Client: The target is a heavy-metal-associated domain-containing protein from Clostridia.

Target sequence: MKEPRVRVWIDARKEGYRPGRLEELVYTIPHIRDPRVWEKVYQTLGALVKEIEVLVPDTGRVKIVYDPARISPSFIDYLLQQKGIAFSRPGP

Starting antibody Fv: VH: EVQLVQSGAEVKKPGSSVKVSCKASGGIFRNSAISWVRQAPGQGLEWMGVIVLILDDINYAQKFQGRVTITADESTSTAYMELSSLRSEDTAVYYCARKPGFPRGAPSWGQGTLVTVSS VL: NFMLTQPHSVSESPGKTVTISCTRSSGSIGSDYVQWYQQRPGSAPTTVIYEDKYRASGVPDRFSGSIDSSSNSASLTISGLKTEDEADYYCQSLDRPSSEAVFGGGTKLTVL

Predicted complex (target, then binder):
Amino acid sequence: MKEPRVRVWIDARKEGYRPGRLEELVYTIPHIRDPRVWEKVYQTLGALVKEIEVLVPDTGRVKIVYDPARISPSFIDYLLQQKGIAFSRPGP
Amino acid sequence: EVQLVQSGAEVKKPGSSVKVSCKASGGIFRNSAISWVRQAPGQGLEWMGVIVLILDDINYAQKFQGRVTITADESTSTAYMELSSLRSEDTAVYYCARKPGFPRGAPSWGQGTLVTVSS
Amino acid sequence: NFMLTQPHSVSESPGKTVTISCTRSSGSIGSDYVQWYQQRPGSAPTTVIYEDKYRASGVPDRFSGSIDSSSNSASLTISGLKTEDEADYYCQSLDRPSSEAVFGGGTKLTVL
């Protein structure tokens, strides 16, 4: 099982990207205890966000740390939906 | 702003194939998803499939499974949709639509490509 | 998959308010984001509302989207109607298990 990893900053430097302030989202992802769901979340987001941390496995609470200058919460939600991952979070 | 420019109209015979292109200009091509949607004359919108570029993931509508192929060429920032075994009911305008990865935003749409299938 | 049902047509006078409904046949309307697209005659669709309630860039604030869990429906509301709002409107959501987008049948808005 691959751990989530931040993409190497090489692309950011080539594109003139300057690292910004990291932000956090907290998702509720039902069934995060199921290794298949967990692996799918990591495969979906692991190269795109800074950190994925399961806070409370029983309630499905998952923290995602991301750089809003590289990826939006809207696209994170889109990717989860496209991969068939149920989730909820407080609105924007 | 990202613009999507599609290839020109095509007239095809039943049983043949068509390949429609969708070139994106602006934005980071790989940081997006490209969907294909068609519209038969006088009808509504019908989803065909999507390529999620950054994941290298492709999903097809069950109706088109086996006849549709969606690909992309990152070096030219172009997505393609190929529909094989054409029938007259495949006559439609074919659209691409792009969901940006950054910044937050709504999908943008290409201008459409009319494909006419006639004997 | 589920179906999204829209009225075939709606009409209203300039300056008034219209609401276009989009009812989901099975599963909760709130489980997957709803988009709204506008299509003027002879033109490609454009996105007016995404993720239930957010306006696309350049869309006037007289357009709004909402979700009603009790009727299992989404709504597009257009206030201060203008003749340029005359178009077909489609709702769309995602069937997460299949990853298939589902479109409503479309609503023709006439501004009289």
């Amino acid at each position: 099982m691959k751990e989530p990893r931040v993409r190497v900053w090489i692309d950011a430097r080539k594109e003139g990207y300057r690292p910004g302030r990291l932000e956090e989202l907290v998702y509720t992802i039902p069934h995060i205890r199921d290794p298949r769901v967990w692996e799918k979340v990591y495969q979906t987001l692991g190269a795109l966000v800074k950190e994925i941390e399961v806070l409370v496995p029983d309630t499905g609470r998952v923290k995602i740390v991301y750089d809003p200058a590289r990826i939006s919460p809207s696209f994170i939600d889109y990717l989860l939906q496209q991969k068939g991952i149920a989730f909820s979070r407080p609105g924007p | 702003e990202v613009q999507l420019v599609q290839s020109g109209a095509e007239v095809k015979k039943p049983g043949s194939s068509v390949k429609v292109s969708c070139k994106a200009s602006g934005g980071i091509f790989r940081n997006s998803a490209i969907s294909w949607v068609r519209q038969a004359p006088g009808q509504g919108l019908e989803w065909m499939g999507v390529i999620v570029l950054i994941l290298d993931d492709i999903n097809y509508a069950q109706k088109f499974q086996g006849r549709v192929t969606i690909t992309a060429d990152e070096s030219t920032s172009t997505a393609y949709m190929e529909l094989s075994s054409l029938r007259s009911e495949d006559t439609a305008v074919y659209y691409c639509a792009r969901k940006p990865g950054f910044p937050r935003g709504a999908p943008s749409w290409g201008q459409g490509t009319l494909v006419t299938v006639s004997s | 998959n589920f179906m999204l049902t829209q009225p075939h047509s709606v009409s209203e006078s300039p300056g008034k308010t219209v609401t276009i409904s989009c009812t989901r046949s099975s599963g909760s309307i709130g489980s997957d984001y709803v988009q709204w697209y506008q299509q003027r005659p002879g033109s490609a669709p454009t996105t007016v509302i995404y993720e239930d309630k957010y306006r696309a860039s350049g869309v006037p604030d007289r357009f709004s989207g909402s979700i009603d869990s009790s009727s299992n429906s989404a709504s597009l509301t257009i206030s201060g109607l203008k003749t340029e709002d005359e178009a077909d409107y489609y709702c769309q959501s995602l069937d997460r298990p299949s990853s298939e987008a589902v479109f409503g049948g479309g609503t023709k808005l006439t501004v009289l």

Consultant: Every structure and every verdict on binding here comes from prediction, not measurement.

Client: Numbering sequentially along the heavy chain (HC) and light chain (LC), what does HC D57Y do?

Consultant: HC D57, in CDR-H2, forms a salt bridge with target K83. The variant ranks worse than the starting design and has no reliable pose. Tyrosine removes the negative charge and adds bulk, either of which could hurt.

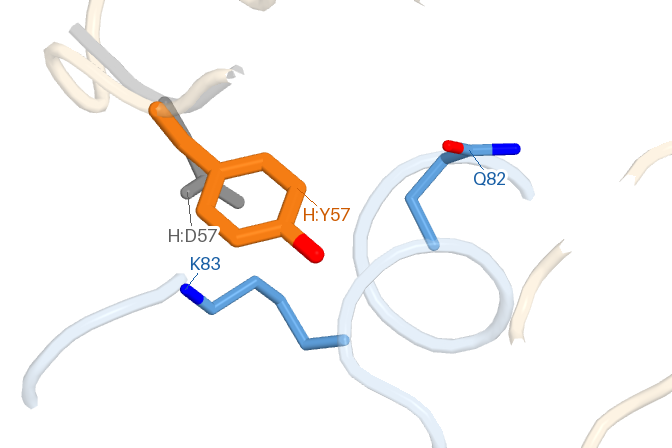
HC D57Y overlaid on the earlier pose near target Q82 and K83, with the old side chain gray, the new one orange and target residues blue. The close-ups each come from a single predicted structure, whose polar contacts are dashed; the discussion ignores those that don't recur across predictions.

Client: What about HC G101E?

Consultant: The backbone of this CDR-H3 glycine hydrogen-bonds with target S72. With glutamate, the design ranks worse. Its placement is uncertain, but such a close backbone approach may leave little room for a side chain.

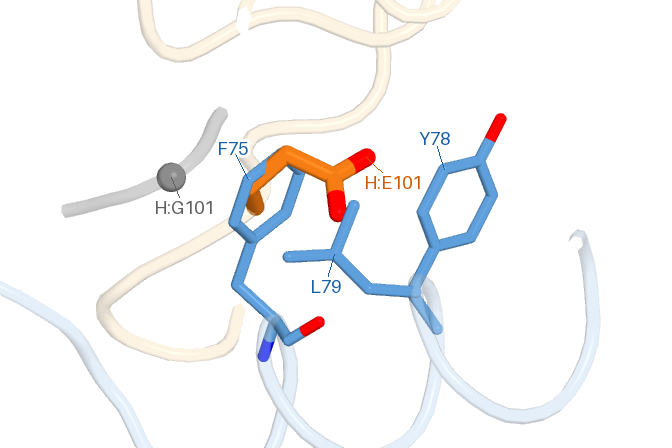
HC G101E superimposed on the earlier pose, with target F75, Y78 and L79.

Client: And an uncharged residue there, HC G101L?

Consultant: Leucine replaces the same glycine at target S72 and also ranks worse, with no dependable pose. That suggests a problem of size or backbone shape beyond charge alone.

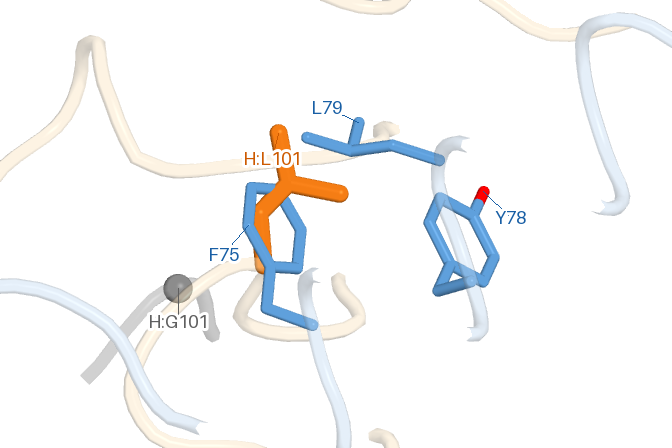
HC G101L laid onto the earlier pose, with target F75, Y78 and L79.

Client: How does LC E51H fare?

Consultant: LC E51, in CDR-L2, rests against target S74 and hydrogen-bonds to it, close to the like charge of target D77. Histidine ranks worse. Its contacts are unclear; disturbing the hydrogen bond may cost more than easing the repulsion gains.

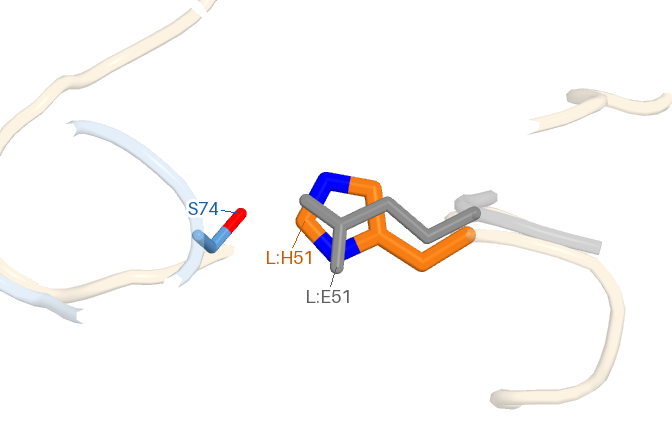
LC E51H overlaid on the earlier pose beside target S74.

Client: What happens with LC R96F?

Consultant: This CDR-L3 arginine lies against target G84 and A86. The substitution ranks worse and leaves the pose unsettled. A rigid ring may follow that target loop less easily than a flexible arginine does.

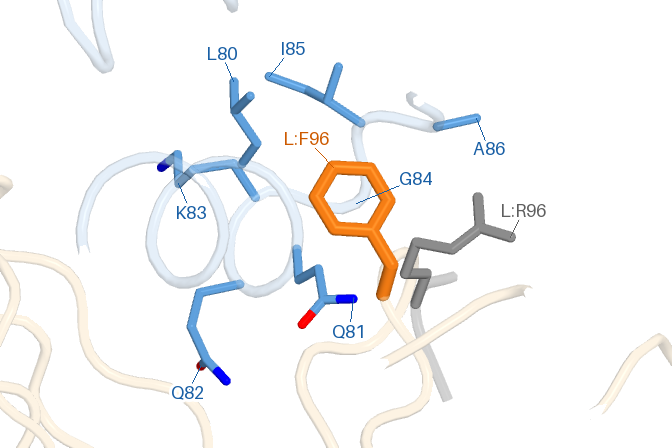
LC R96F superimposed on the earlier pose, with target L80 through A86.

Client: And HC K99M?

Consultant: HC K99, in CDR-H3, hydrogen-bonds to target S74 and lies along target F75 and Y78. The methionine variant ranks worse and cannot be placed reliably. It keeps a long nonpolar chain, so the missing amino group probably matters.

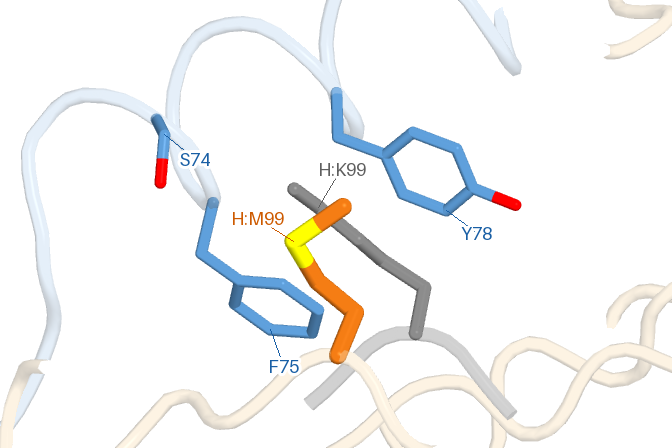
HC K99M with target S74, F75 and Y78.

Client: What does LC S31T do?

Consultant: This CDR-L1 serine only grazes target Q81. The variant ranks about the same, so the starting design remains the running best. Threonine's contact is equally faint, and its extra methyl apparently adds little.

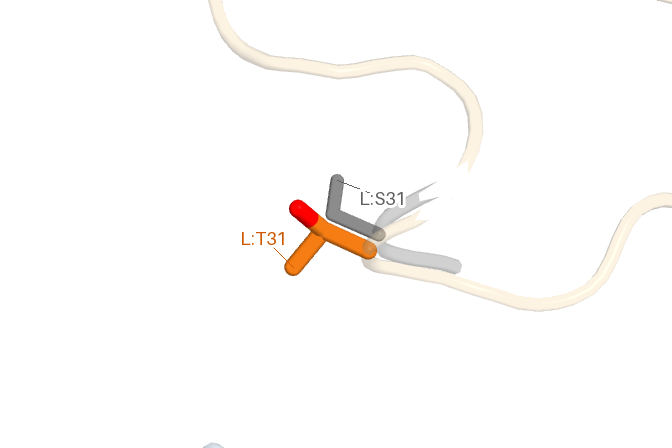
LC S31T, with no target residue near enough to draw.

Client: How about HC K99A?

Consultant: This again replaces the lysine that meets target S74, F75 and Y78, and it ranks worse. No trustworthy pose emerges. Alanine presumably gives up both the hydrogen bond and the reach to those aromatic rings.

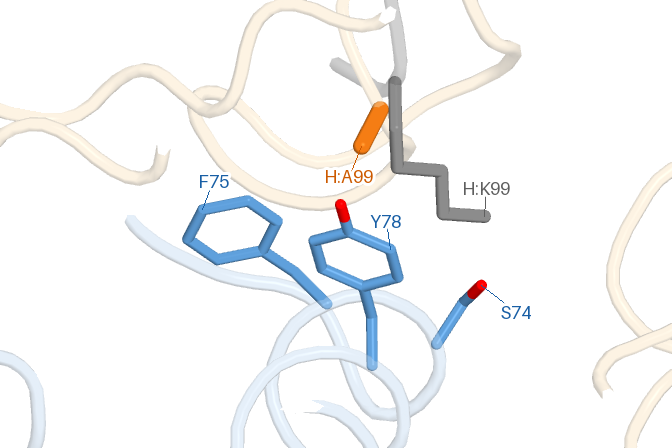
HC K99A with target S74, F75 and Y78.

Client: What comes of LC D32Q?

Consultant: LC D32, in CDR-L1, just brushes target Q81. Glutamine ranks better, and this variant becomes the running best. Its contact is just as marginal, so contacts don't explain the gain. Removing a negative charge might contribute.

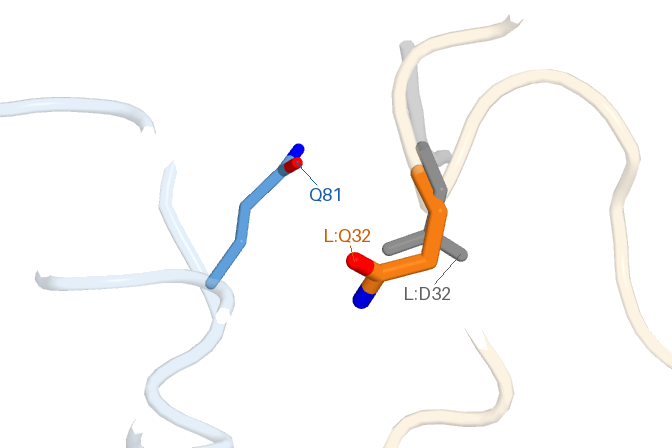
LC D32Q beside target Q81.

Client: And next door, LC Y33F?

Consultant: LC Y33 hydrogen-bonds to target D77 and presses against target D77 and Q81. Against the new running best, phenylalanine ranks far worse, without a reliable pose. Only the hydroxyl is removed, which points to its hydrogen bond as an anchor.

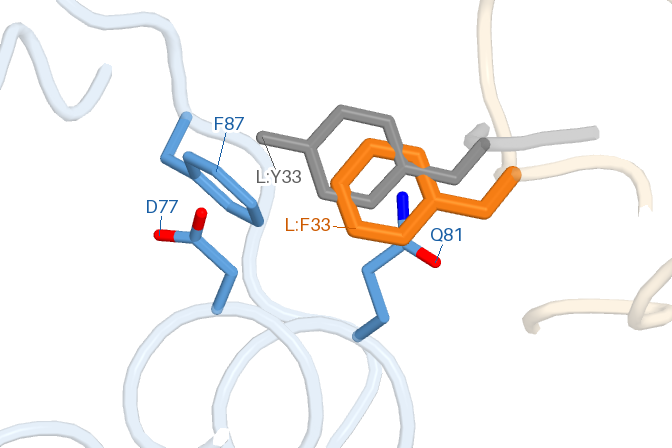
LC Y33F with target D77, Q81 and F87.

Client: What about LC L94H?

Consultant: This CDR-L3 leucine sits against target Q81 and Q82. The variant ranks better, so the substitution joins LC D32Q in the running best. Histidine keeps both contacts and adds a hydrogen bond to the target Q81 backbone, probably suiting this polar patch better.

Elsewhere, HC V52 now meets target Q82, and HC I54 reaches target F75 and L79. LC Y33 loses touch with target Q81, and LC S99 loses its hydrogen bond to the target Q82 backbone.

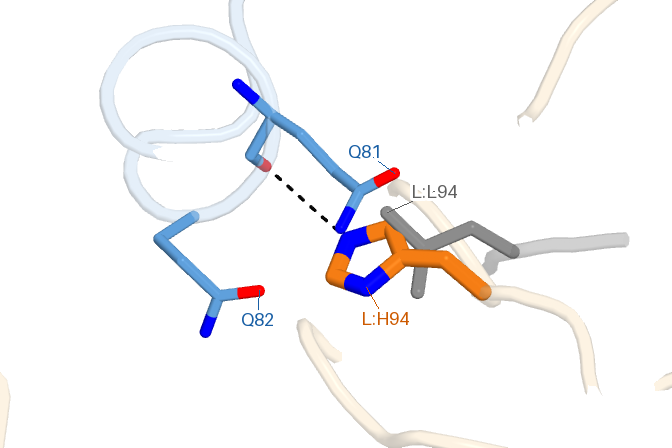
LC L94H with target Q81 and Q82.

Client: How does HC N31D compare?

Consultant: HC N31, in CDR-H1, hydrogen-bonds to the backbone of target R70. Aspartate ranks worse. It only skims target R70 and F75, and the new contacts of HC V52 and I54 disappear. The likely reason is that asparagine's side chain can donate a hydrogen bond, while charged aspartate's cannot.

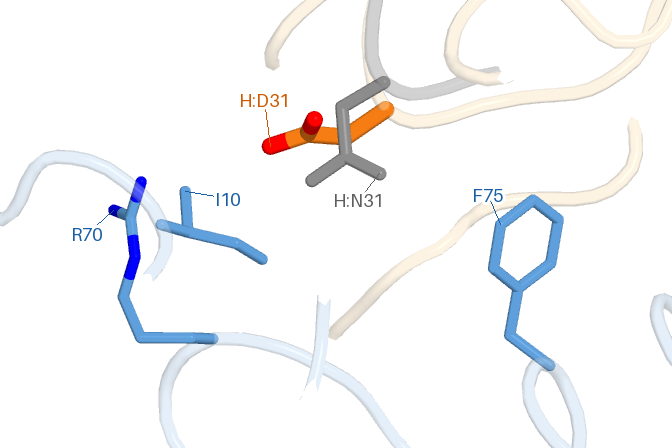
HC N31D with target I10, R70 and F75.

Client: And HC D57T?

Consultant: Here the aspartate paired with target K83 becomes threonine, and the design ranks worse. Threonine still touches that lysine but cannot form a salt bridge. Together with the tyrosine result, this suggests the position needs its negative charge.

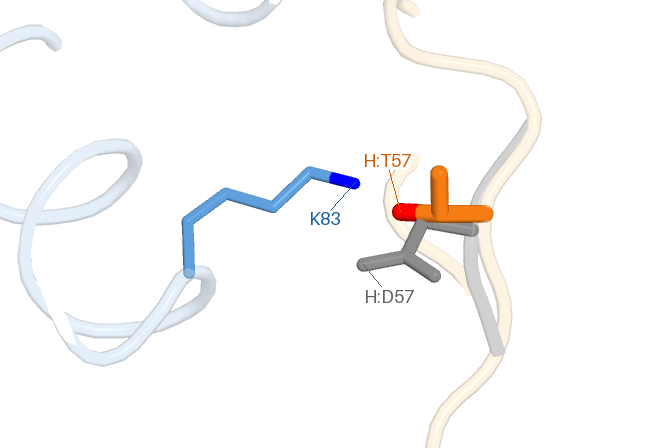
HC D57T beside target K83.

Client: What does HC G101L do in the current running best?

Consultant: The glycine still holds target S72 through backbone hydrogen bonds. This time leucine ranks far worse, again with no settled pose. The light-chain substitutions apparently do nothing to accommodate a side chain here.

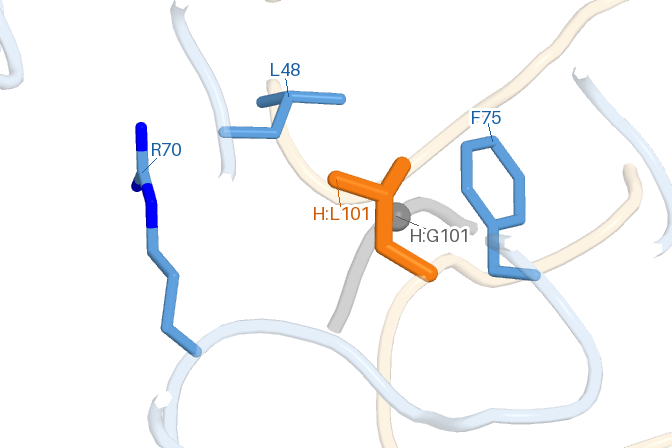
HC G101L with target L48, R70 and F75.

Client: How about LC Y33E?

Consultant: The tyrosine lies against target D77 and hydrogen-bonds to it. Glutamate ranks far worse. Its position is uncertain, but it lacks the ring and hydroxyl, and would probably repel that aspartate.

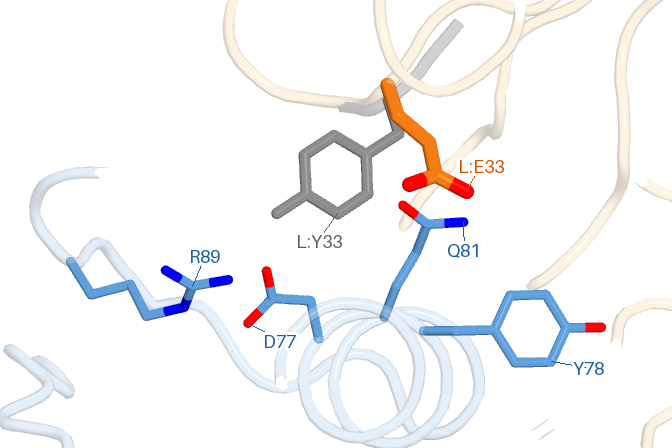
LC Y33E with target D77, Y78, Q81 and R89.

Client: And LC R96Y?

Consultant: The arginine still rests on target G84 and A86. With tyrosine, the variant ranks worse. The new residue contacts target G84 and I85 and hydrogen-bonds to the former's backbone, while LC S99 regains its bond to target Q82.

However, HC V52 loses target Q82, HC I54 loses target L79, and HC F102 loses target R70. Those losses may outweigh the new bonds, and both aromatic results suggest that arginine's flexibility or charge is useful.

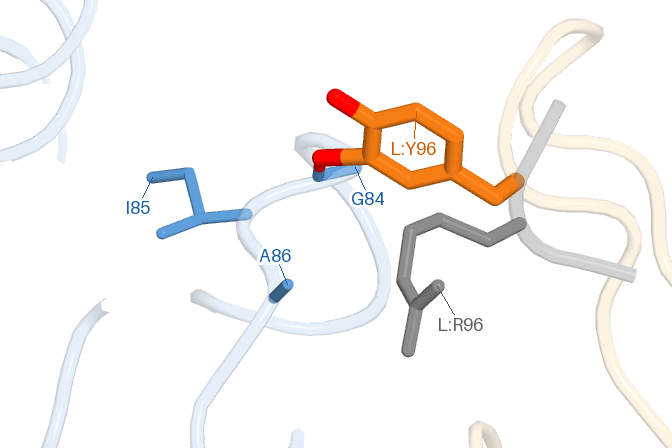
LC R96Y with target G84, I85 and A86.

Client: What happens with HC A106G?

Consultant: This CDR-H3 alanine has no persistent contact with the target. Glycine ranks better and is carried into the running best. It makes no lasting contact either, but LC Y33 gains target F87, while HC V52 loses target Q82 and HC F102 loses target R70. Direct contacts don't explain the result; glycine may let the loop settle differently.

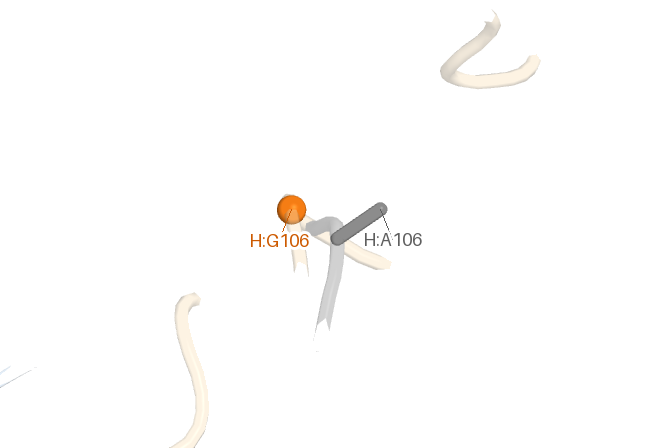
HC A106G, with no target residue near enough to draw.

Client: And HC N31G?

Consultant: The asparagine still hydrogen-bonds to the target R70 backbone. Glycine here ranks far worse. It scarcely reaches target F75, and HC I54 loses target F75 and L79. As with aspartate, losing the amide seems to loosen the CDR-H2 packing too.

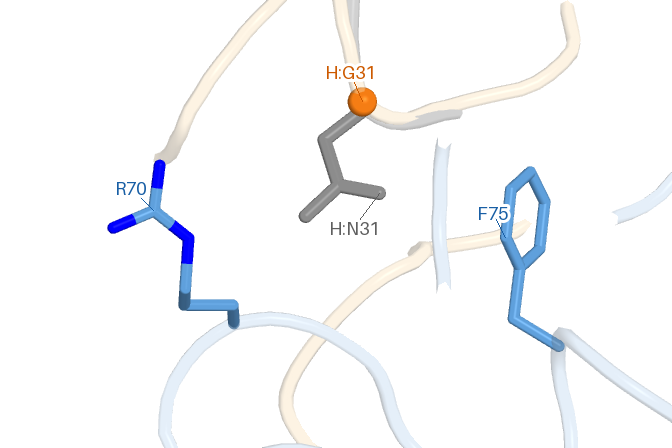
HC N31G with target R70 and F75.

Client: Which design is best overall?

Consultant: The one combining LC D32Q, LC L94H and HC A106G. It ranks far better than the start, and its predicted interface is moderately confident.

Its sequence is: VH: EVQLVQSGAEVKKPGSSVKVSCKASGGIFRNSAISWVRQAPGQGLEWMGVIVLILDDINYAQKFQGRVTITADESTSTAYMELSSLRSEDTAVYYCARKPGFPRGGPSWGQGTLVTVSS VL: NFMLTQPHSVSESPGKTVTISCTRSSGSIGSQYVQWYQQRPGSAPTTVIYEDKYRASGVPDRFSGSIDSSSNSASLTISGLKTEDEADYYCQSHDRPSSEAVFGGGTKLTVL

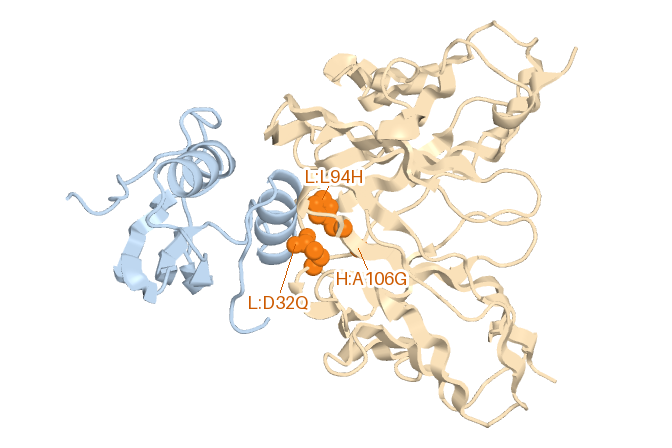
The whole final complex, with the target pale blue, the binder pale orange and side chains that differ from the start as orange spheres.

Client: What does this target want from a binder?

Consultant: The predictions favor well-matched polar partners: an amide at HC 31 for the target R70 backbone, an acid at HC 57 for target K83, and tyrosine at LC 33 for target D77. They also favor HC K99 and LC E51 around target S74, histidine at LC 94 for the target Q81 backbone, and glycine at HC 101 beside target S72. LC Q32 and HC G106 are preferred for less clear reasons.

In the modelled interface, HC I54 and L55 cover a largely nonpolar patch around target L48, F75 and L79, while HC A33 meets target Y78 and HC F102 meets target P68 and A69, though no variant tests these positions.

The predictions argue against bulky side chains at HC 101, aromatic replacements for LC R96, and substitutions that strip the polar anchors of their charge or hydrogen-bonding groups, even when the shape hardly changes.